# Fitting a nanobody to a DUF6916 protein

The surface this nanobody covers is a stretch of beta strands and their adjoining loops, where hydrophobic side chains lie among charged ones. It belongs to a DUF6916 domain-containing protein from Mesorhizobium.

Target sequence: MISVTDFDRAVGQTFIVETNGKMVALELSAVKHIANSPREDGGFSLLFKGPREMLLPQATYRFVGSELAHDIFIVPVSQDATSYSYEAVFN

Starting nanobody: EVQVVESGGGLVQPGGSLRLSCAASGFPPGYRIFAMGWYRQAPGNQHERVAIIFSDGSTHYPDSVKGRFTISRDNAKNTGYLQMNSLKSEDTAVYYCATVAIKGRSPSISYWGQGTQVTVSS

Folding the sequences together gives this model.
């Protein structure tokens, strides 16, 4: 089960996401807590930044870091000059 | 220009060994290899990751190759290796090296080589 504690220490770390025969490096840029969640330890969201060279469509992807691996559903939510931003919500 | 080149494939009998090499070059200034992975594809199948090594030396393998395959890297040469032991006919595939280089913590894409054929047959 994915837990917020798996990610609290990982802000700033880079994860590899595998898609369509490519690896993409994403940075975990934020972990946010969600009020009034039915989850036992409370709800949370993760914000990832990815490269502008490739937009990841909304889907579940295998995220692999040096210490952990998870399947995470992400949605593209914004972009800026340097990156796309993606959100995963666990509520 | 970024280049990734695999070598070391060939024909080997079941139970044999091969060592694949992956040479990566041409990254922009300030970039370093964060991760290097080996993938394989047999006809009719999707790509399967068989090994990945991160810049801190940590590695991951799927159960299908764990204990038989070992990934390593030589940071001074920007080169990675896949030692494949106890080869089985099921290991027959084209093997691809994929490399991710980053500058600081910037997001990045991977670069892939052309592949090298490994055939395990008696």
């Amino acid at each position: 089960m994915i837990s917020v504690t798996d990610f609290d220490r990982a802000v700033g770390q880079t994860f590899i996401v595998e898609t369509n025969g490519k690896m993409v490096a994403l940075e975990l840029s934020a972990v946010k807590h969600i009020a009034n969640s039915p989850r036992e330890d409370g709800g949370f969201s993760l914000l990832f930044k990815g490269p502008r060279e490739m937009l990841l469509p909304q889907a579940t992807y295998r995220f692999v870091g040096s210490e952990l691996a998870h399947d995470i559903f992400i949605v593209p939510v914004s972009q800026d000059a340097t990156s796309y931003s993606y959100e995963a919500v666990f509520n | 220009e970024v280049q990734v080149v695999e070598s070391g494939g060939g024909l080997v009998q079941p139970g044999g060994s091969l060592r694949l090499s992956c040479a990566a070059s041409g990254f922009p200034p300030g970039y370093r290899i964060f991760a290097m992975g080996w993938y394989r594809q047999a006809p009719g199948n999707q790509h399967e990751r068989v090994a990945i090594i991160f810049s801190d030396g940590s590695t991951h393998y799927p159960d299908s190759v764990k204990g038989r395959f070992t990934i390593s890297r030589d940071n001074a040469k920007n080169t990675g290796y896949l030692q494949m032991n106890s080869l089985k006919s099921e290991d027959t595939a084209v093997y691809y090296c994929a490399t991710v280089a980053i500058k600081g913590r910037s997001p990045s894409i991977s670069y892939w080589g052309q592949g090298t054929q490994v055939t395990v047959s008696s």

Residues are numbered sequentially along each chain, not by an antibody scheme. At the start, the binder's CDR1 loop rests on target T14 and I16, CDR2 covers I16 and V64 to S66, and CDR3 pairs its backbone with M23 and A25. Framework residues Y39 and R49 hold the target's E18.

All structures and outcomes here are computed predictions, so real binding may differ. Each mutant is built from, and compared with, the best design so far, called the template. Mutations are always in the binder.

## 1. F54L and I102L

Q: What do F54L in CDR2 and I102L in CDR3 do together?

A: The mutant is expected to be a stronger binder and becomes the template. F54 spans target I16, V64, G65 and S66, whereas the smaller leucine keeps only G65. L102 settles against target T14, which isoleucine only grazes. Binder R49 also nears the like-charged target R62. These mixed changes don't reveal which mutation helps.

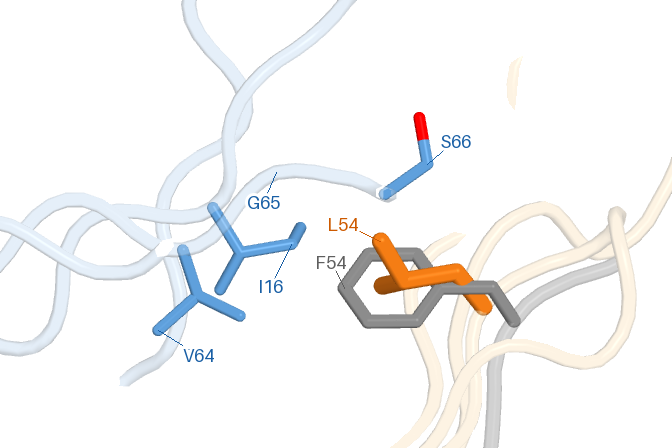
F54L beside target I16, V64, G65 and S66, with the old side chain gray, the new one orange and target residues blue. The close-ups each come from a single predicted structure, whose polar contacts are dashed; the text follows the consensus of the predictions, so the two can differ.

## 2. S58D and R105W

Q: How does S58D in CDR2 fare with R105W in CDR3?

A: The pair is inferior by the score. D58 trades contact with target S66 for a hydrogen bond to the E67 backbone. W105 leaves target G12 for Q13 and T14, bonding to the latter through its backbone. An acid near E67 or a bulky ring at 105 could each be costly.

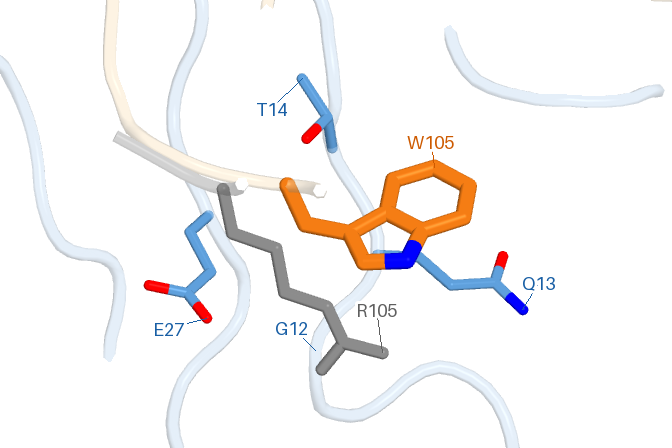
R105W with target G12, Q13, T14 and E27.

## 3. F34L and L54F

Q: What happens with F34L in CDR1 and the reversion L54F?

A: A far weaker binder is expected. In the template, F34 lies on target T14 and I16, and L54 on G65. The mutant cannot be placed reliably on the target, so there are no new contacts to explain the drop.

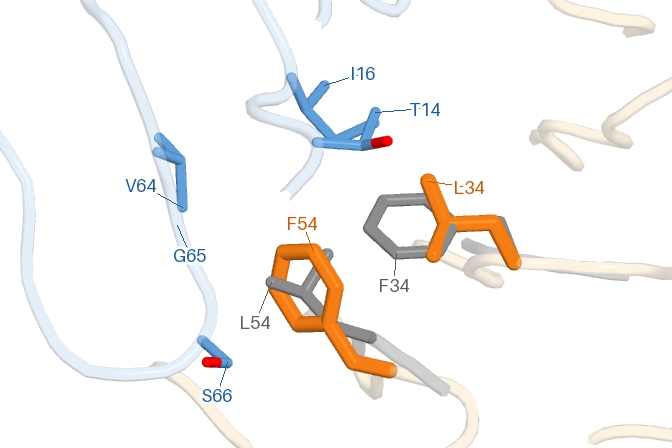
L54F and F34L with target T14, I16 and V64 to S66.

## 4. F34Y and S108K

Q: What about F34Y combined with S108K in CDR3?

A: This mutant is inferior by the score. Y34 keeps the ring's contacts and adds a hydrogen bond to the target's T14 backbone. K108, however, loses serine's backbone pairing with target A25, and binder L102 slips off T14. The broken pairing is a plausible cause, though the mutations aren't separated.

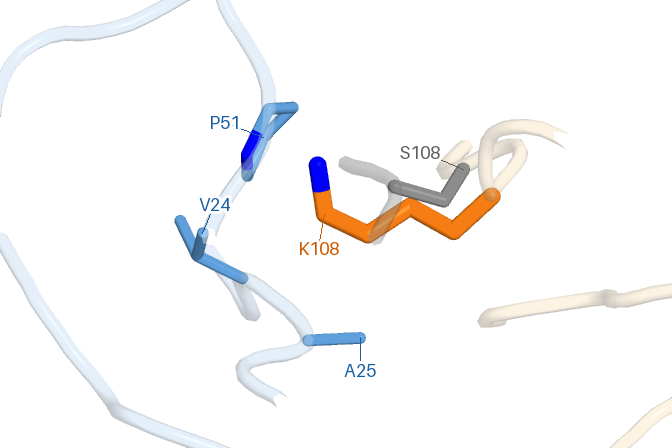
S108K near target V24, A25 and P51.

## 5. L54F and R105S

Q: How does L54F do alongside R105S?

A: The score is about level, so the template stays. F54 regains its broad footprint on target I16 and V64 to S66. S105 keeps the hydrogen bond to target G12 and adds others to T14 and E27. Extra contacts need not make a better design.

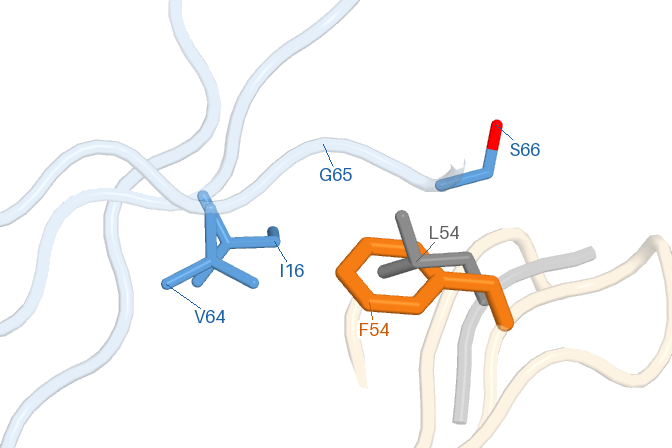
L54F against target I16, V64, G65 and S66.

## 6. S110H

Q: What does S110H do in CDR3?

A: Predicted binding is essentially unchanged. Serine pairs with the backbone of target M23, while histidine instead bonds to the A25 backbone and leans on V24 and P51. Binder R105 and P107 lose some packing, so gains and losses may cancel.

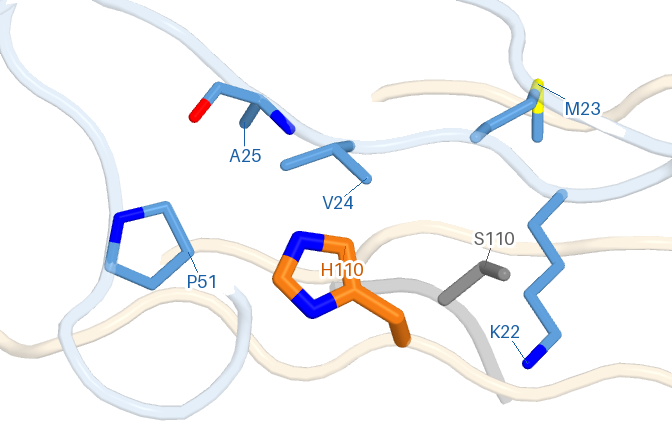
S110H with target K22 to A25 and P51.

## 7. R105H and P107V

Q: How does CDR3 respond to R105H and P107V?

A: The mutant scores much like the template. H105 retains the hydrogen bond to target G12. V107 keeps proline's contacts with target G50 and P51 and exchanges K49 for A25 and L26, while binder I109 leaves P51. Proline's rigid ring seems dispensable here.

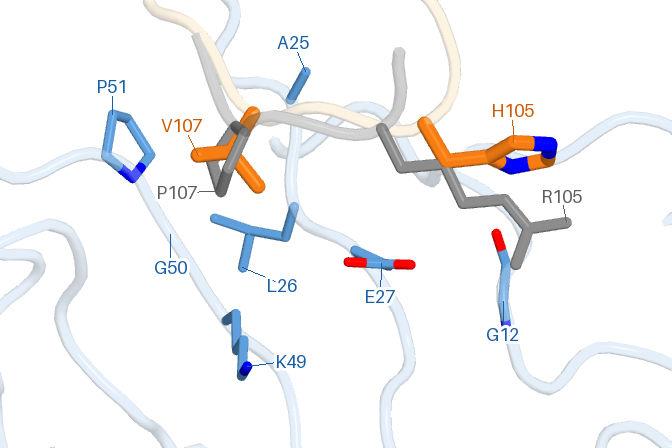
P107V and R105H with target G12, A25 to E27 and K49 to P51.

## 8. L54F and I109F

Q: What comes of L54F plus I109F in CDR3?

A: The result is expected to be a weaker binder. F54 spreads over its familiar patch, but F109 touches only target E53, where isoleucine also reaches V24 and P51. Since L54F is part of a neutral pair in mutant 5, suspicion leans toward the lost hydrophobic contacts at 109.

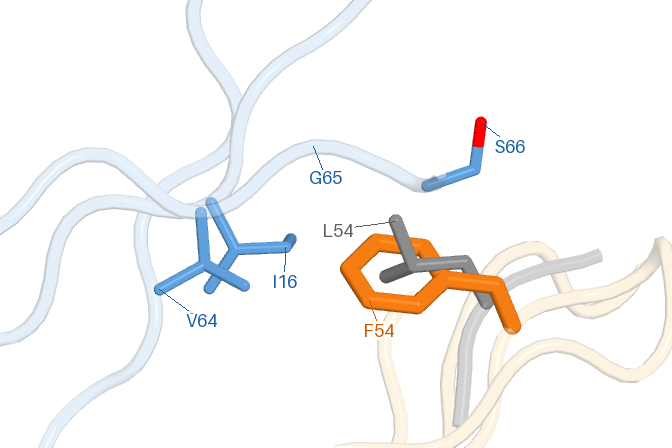
L54F beside target I16 and V64 to S66.

## 9. A98I and R105N

Q: What do A98I, at the base of CDR3, and R105N change?

A: The score hardly moves. I98 rests against target M23, which alanine only brushes. N105 keeps the hydrogen bond to target G12 and adds one from its backbone to T14. Together they are tolerated, with no evident benefit.

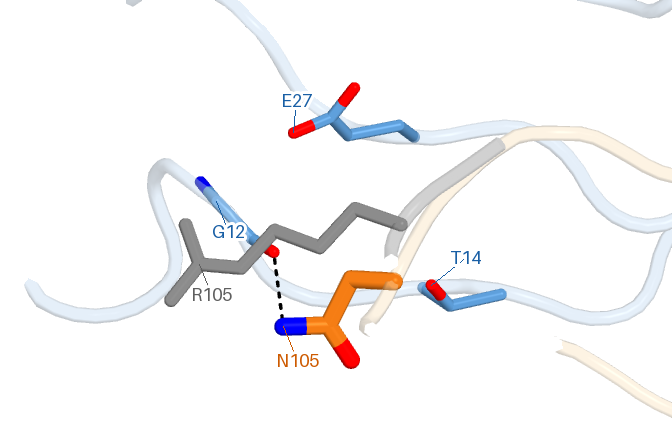
R105N with target G12, T14 and E27.

## 10. T99I

Q: What is the effect of T99I in CDR3?

A: The mutant is expected to bind about as well as the template. Both side chains only skim target M23, so the added hydrophobicity probably has little to act on. Elsewhere, binder S58 gains a hydrogen bond to the target's S66 backbone.

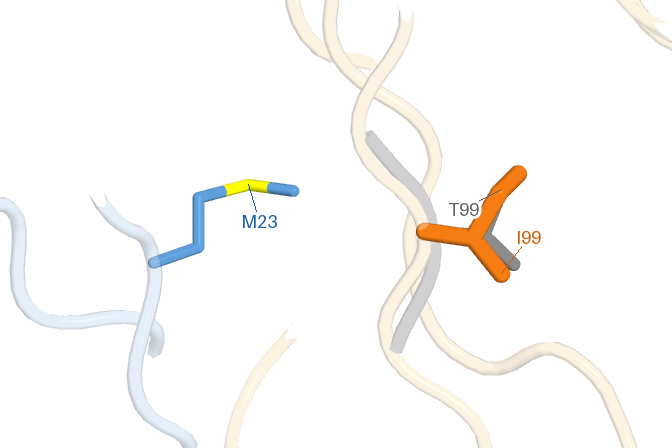
T99I near target M23.

## 11. S108V

Q: How does S108V fare?

A: It is inferior by the score. The backbone pairing with target A25 disappears, leaving valine in faint contact with P51, and binder R105 and P107 lose some of their packing. Lysine loses the same pairing, which suggests that small, polar serine lets this stretch lie against the target strand.

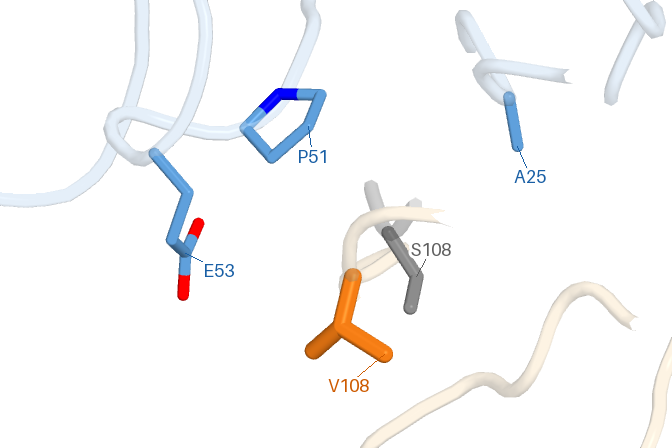
S108V with target A25, P51 and E53.

## 12. L54N and S108Q

Q: What happens with two amides, L54N and S108Q?

A: The mutant is far inferior by the score. The template's L54 touches target G65 and its S108 pairs with A25, but the mutant has no dependable predicted placement. The result fits a preference for serine at 108, though a polar residue at 54 may also contribute.

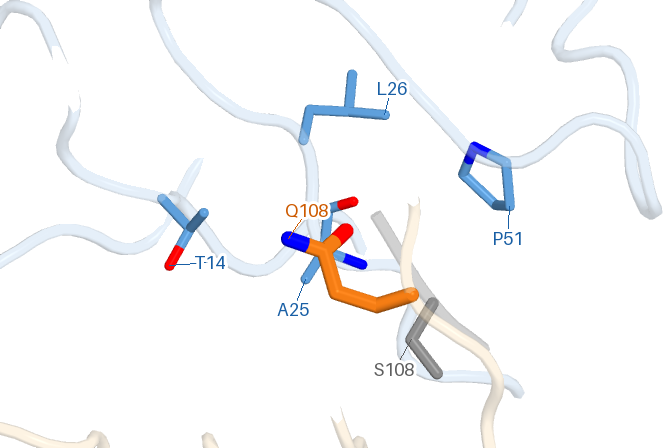
S108Q with target T14, A25, L26 and P51.

## 13. R105K

Q: What does R105K do alone?

A: Expected binding stays about the same. Lysine preserves arginine's positive charge, its contact with target G12 and its hydrogen bond to that backbone. The template is kept.

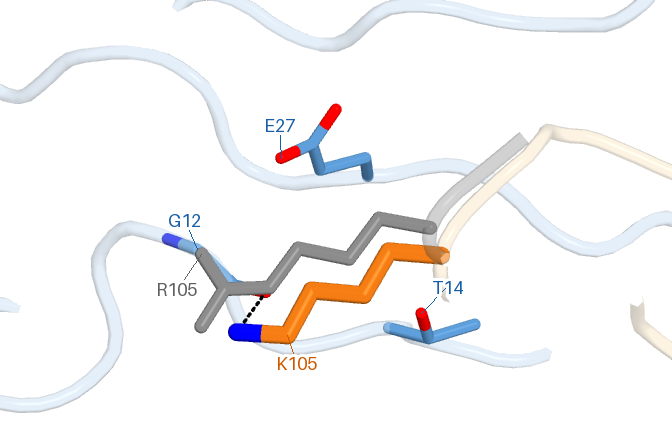
R105K beside target G12, T14 and E27.

## 14. H60D and R105K

Q: What if H60D in CDR2 joins R105K?

A: This mutant is superior by the score, and both mutations enter the template. H60 touches target V64 and bonds to the G65 backbone. D60 keeps V64, reaches A69 and forms a salt bridge with target R62, while K105 stays on G12.

As R105K alone is neutral, H60D probably supplies the gain by pairing opposite charges. Binder I52 and L54 also close onto V64, although Y39 and R49 lose their polar links to target E18.

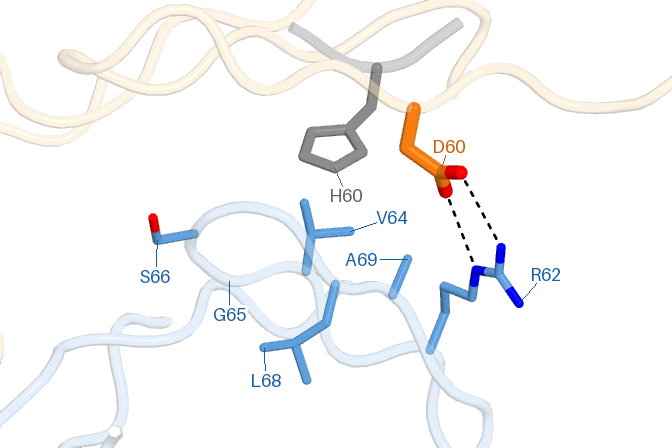
H60D with target R62, V64 to S66, L68 and A69.

## 15. L54F and I109F

Q: How do L54F and I109F behave in this template?

A: They are expected to make a much weaker binder. F54 adds target I16 and S66 to leucine's contacts, and position 109 moves from V24 to E53. The links to target E18 return, but binder D60 loses its bridge to R62. The larger rings may disturb the fit that supports that bridge.

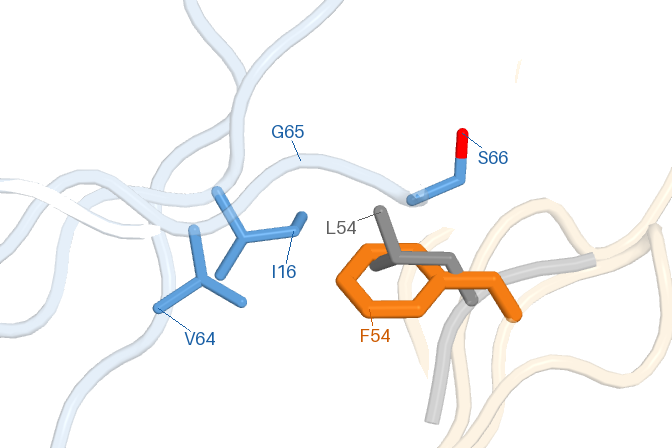
L54F with target I16, V64, G65 and S66.

## 16. L54K and D60Y

Q: What follows from L54K and D60Y, both in CDR2?

A: A weaker binder is predicted. K54 replaces leucine's packing with a hydrogen bond to the target's G65 backbone. Y60 bonds along the backbone from G65 to E67, but cannot form a salt bridge with R62. Binder D56 and S58 also lose hydrogen bonds, and the new ones apparently don't compensate.

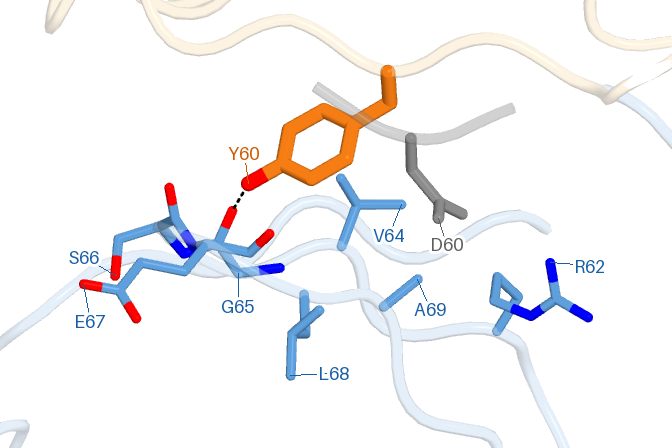
D60Y beside target R62 and V64 to A69.

## 17. S110Q

Q: How does S110Q do in CDR3?

A: It is expected to give a stronger binder and is carried forward. Serine's backbone pairing with target M23 goes, but glutamine still touches that residue and hydrogen-bonds to the backbones of both G21 and M23. Binder Y39 and R49 regain their links to target E18, while I52 moves from I16 and V64 to E18. The long, flexible amide may offer a reach toward G21 that serine and histidine lack.

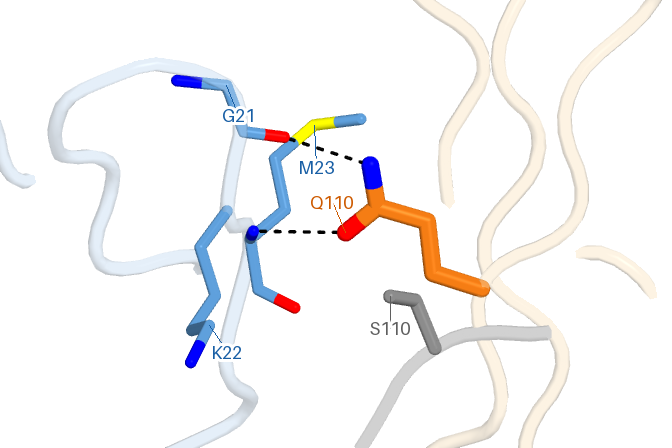
S110Q with target G21, K22 and M23.

## 18. D60Y

Q: What does D60Y do by itself?

A: It is far inferior by the score. Tyrosine keeps target V64 and bonds to the S66 backbone, but gives up A69 and the R62 salt bridge. The nanobody shifts, and its L54 comes off target I16 and V64. This single change suggests that aspartate anchors CDR2.

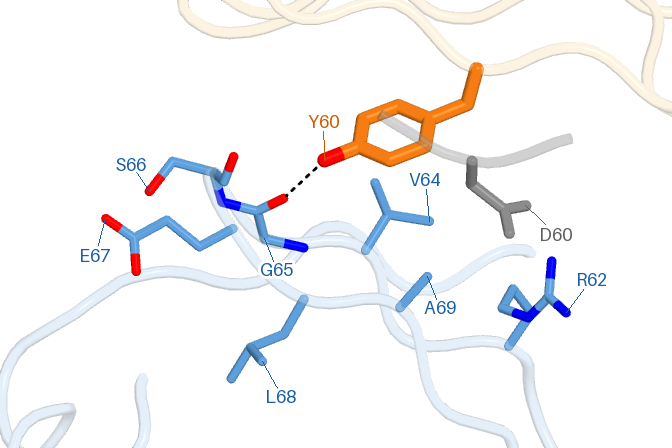
D60Y with target R62 and V64 to A69.

## 19. K105R

Q: What is the effect of the reversion K105R?

A: The two designs are comparable by the score, and lysine stays. In this template neither side chain holds a lasting contact with the target, which probably explains the tie.

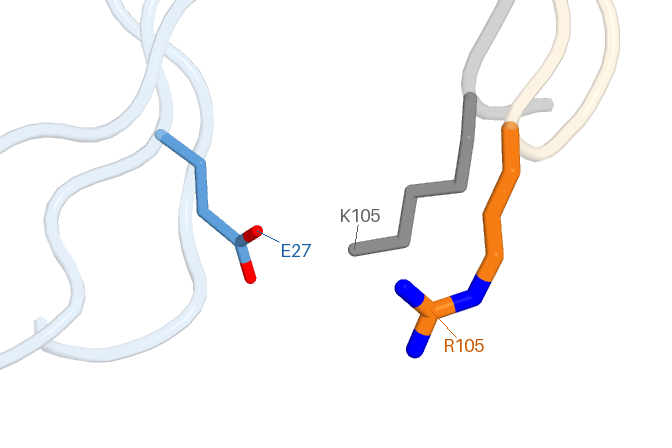
K105R with target E27.

## The resulting design

The best design is mutant 17, which carries F54L, H60D, I102L, R105K and S110Q. It is expected to be a far stronger binder than the start, and its interface is predicted with confidence.

Final sequence: EVQVVESGGGLVQPGGSLRLSCAASGFPPGYRIFAMGWYRQAPGNQHERVAIILSDGSTDYPDSVKGRFTISRDNAKNTGYLQMNSLKSEDTAVYYCATVALKGKSPSIQYWGQGTQVTVSS

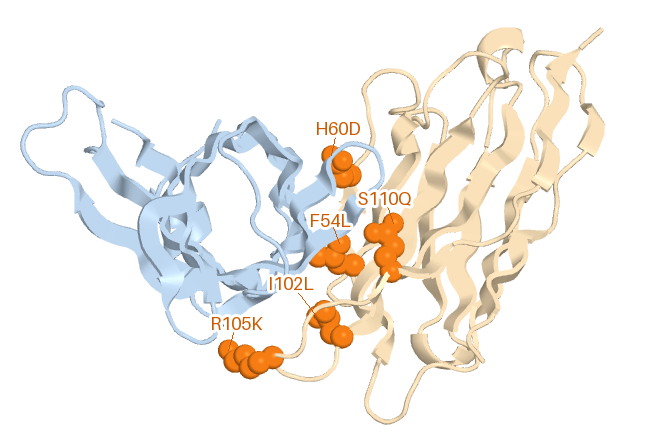
The final complex, with the target pale blue, the binder pale orange and side chains that differ from the start as orange spheres.

## What this target wants from a binder

The predictions favor a hydrophobic center bordered by well-placed polar groups. Binder F34, A35, I52, L54 and V100 together cover target I16, M23 and V64. Around them, binder Y39 and R49 engage target E18, while D56 and S58 bond to the backbone of the target loop at S66 and E67.

The clearest preferences are aspartate at binder position 60, facing target R62, and glutamine at 110, reaching the target backbone at G21 and M23. Serine is favored at 108, although its pairing with target A25 is absent from the final interface. Leucine suits 54, but that position is never changed alone. Position 105 accepts several polar or positive side chains.

The predictions argue against tyrosine at 60 and larger residues at 108. With less certainty, since these come from paired mutations, they also discourage replacing F34, or placing a polar residue at 54, aspartate at 58, tryptophan at 105 or phenylalanine at 109. On this surface, a matched charge or a suitably placed hydrogen bond appears to matter more than simply adding contacts.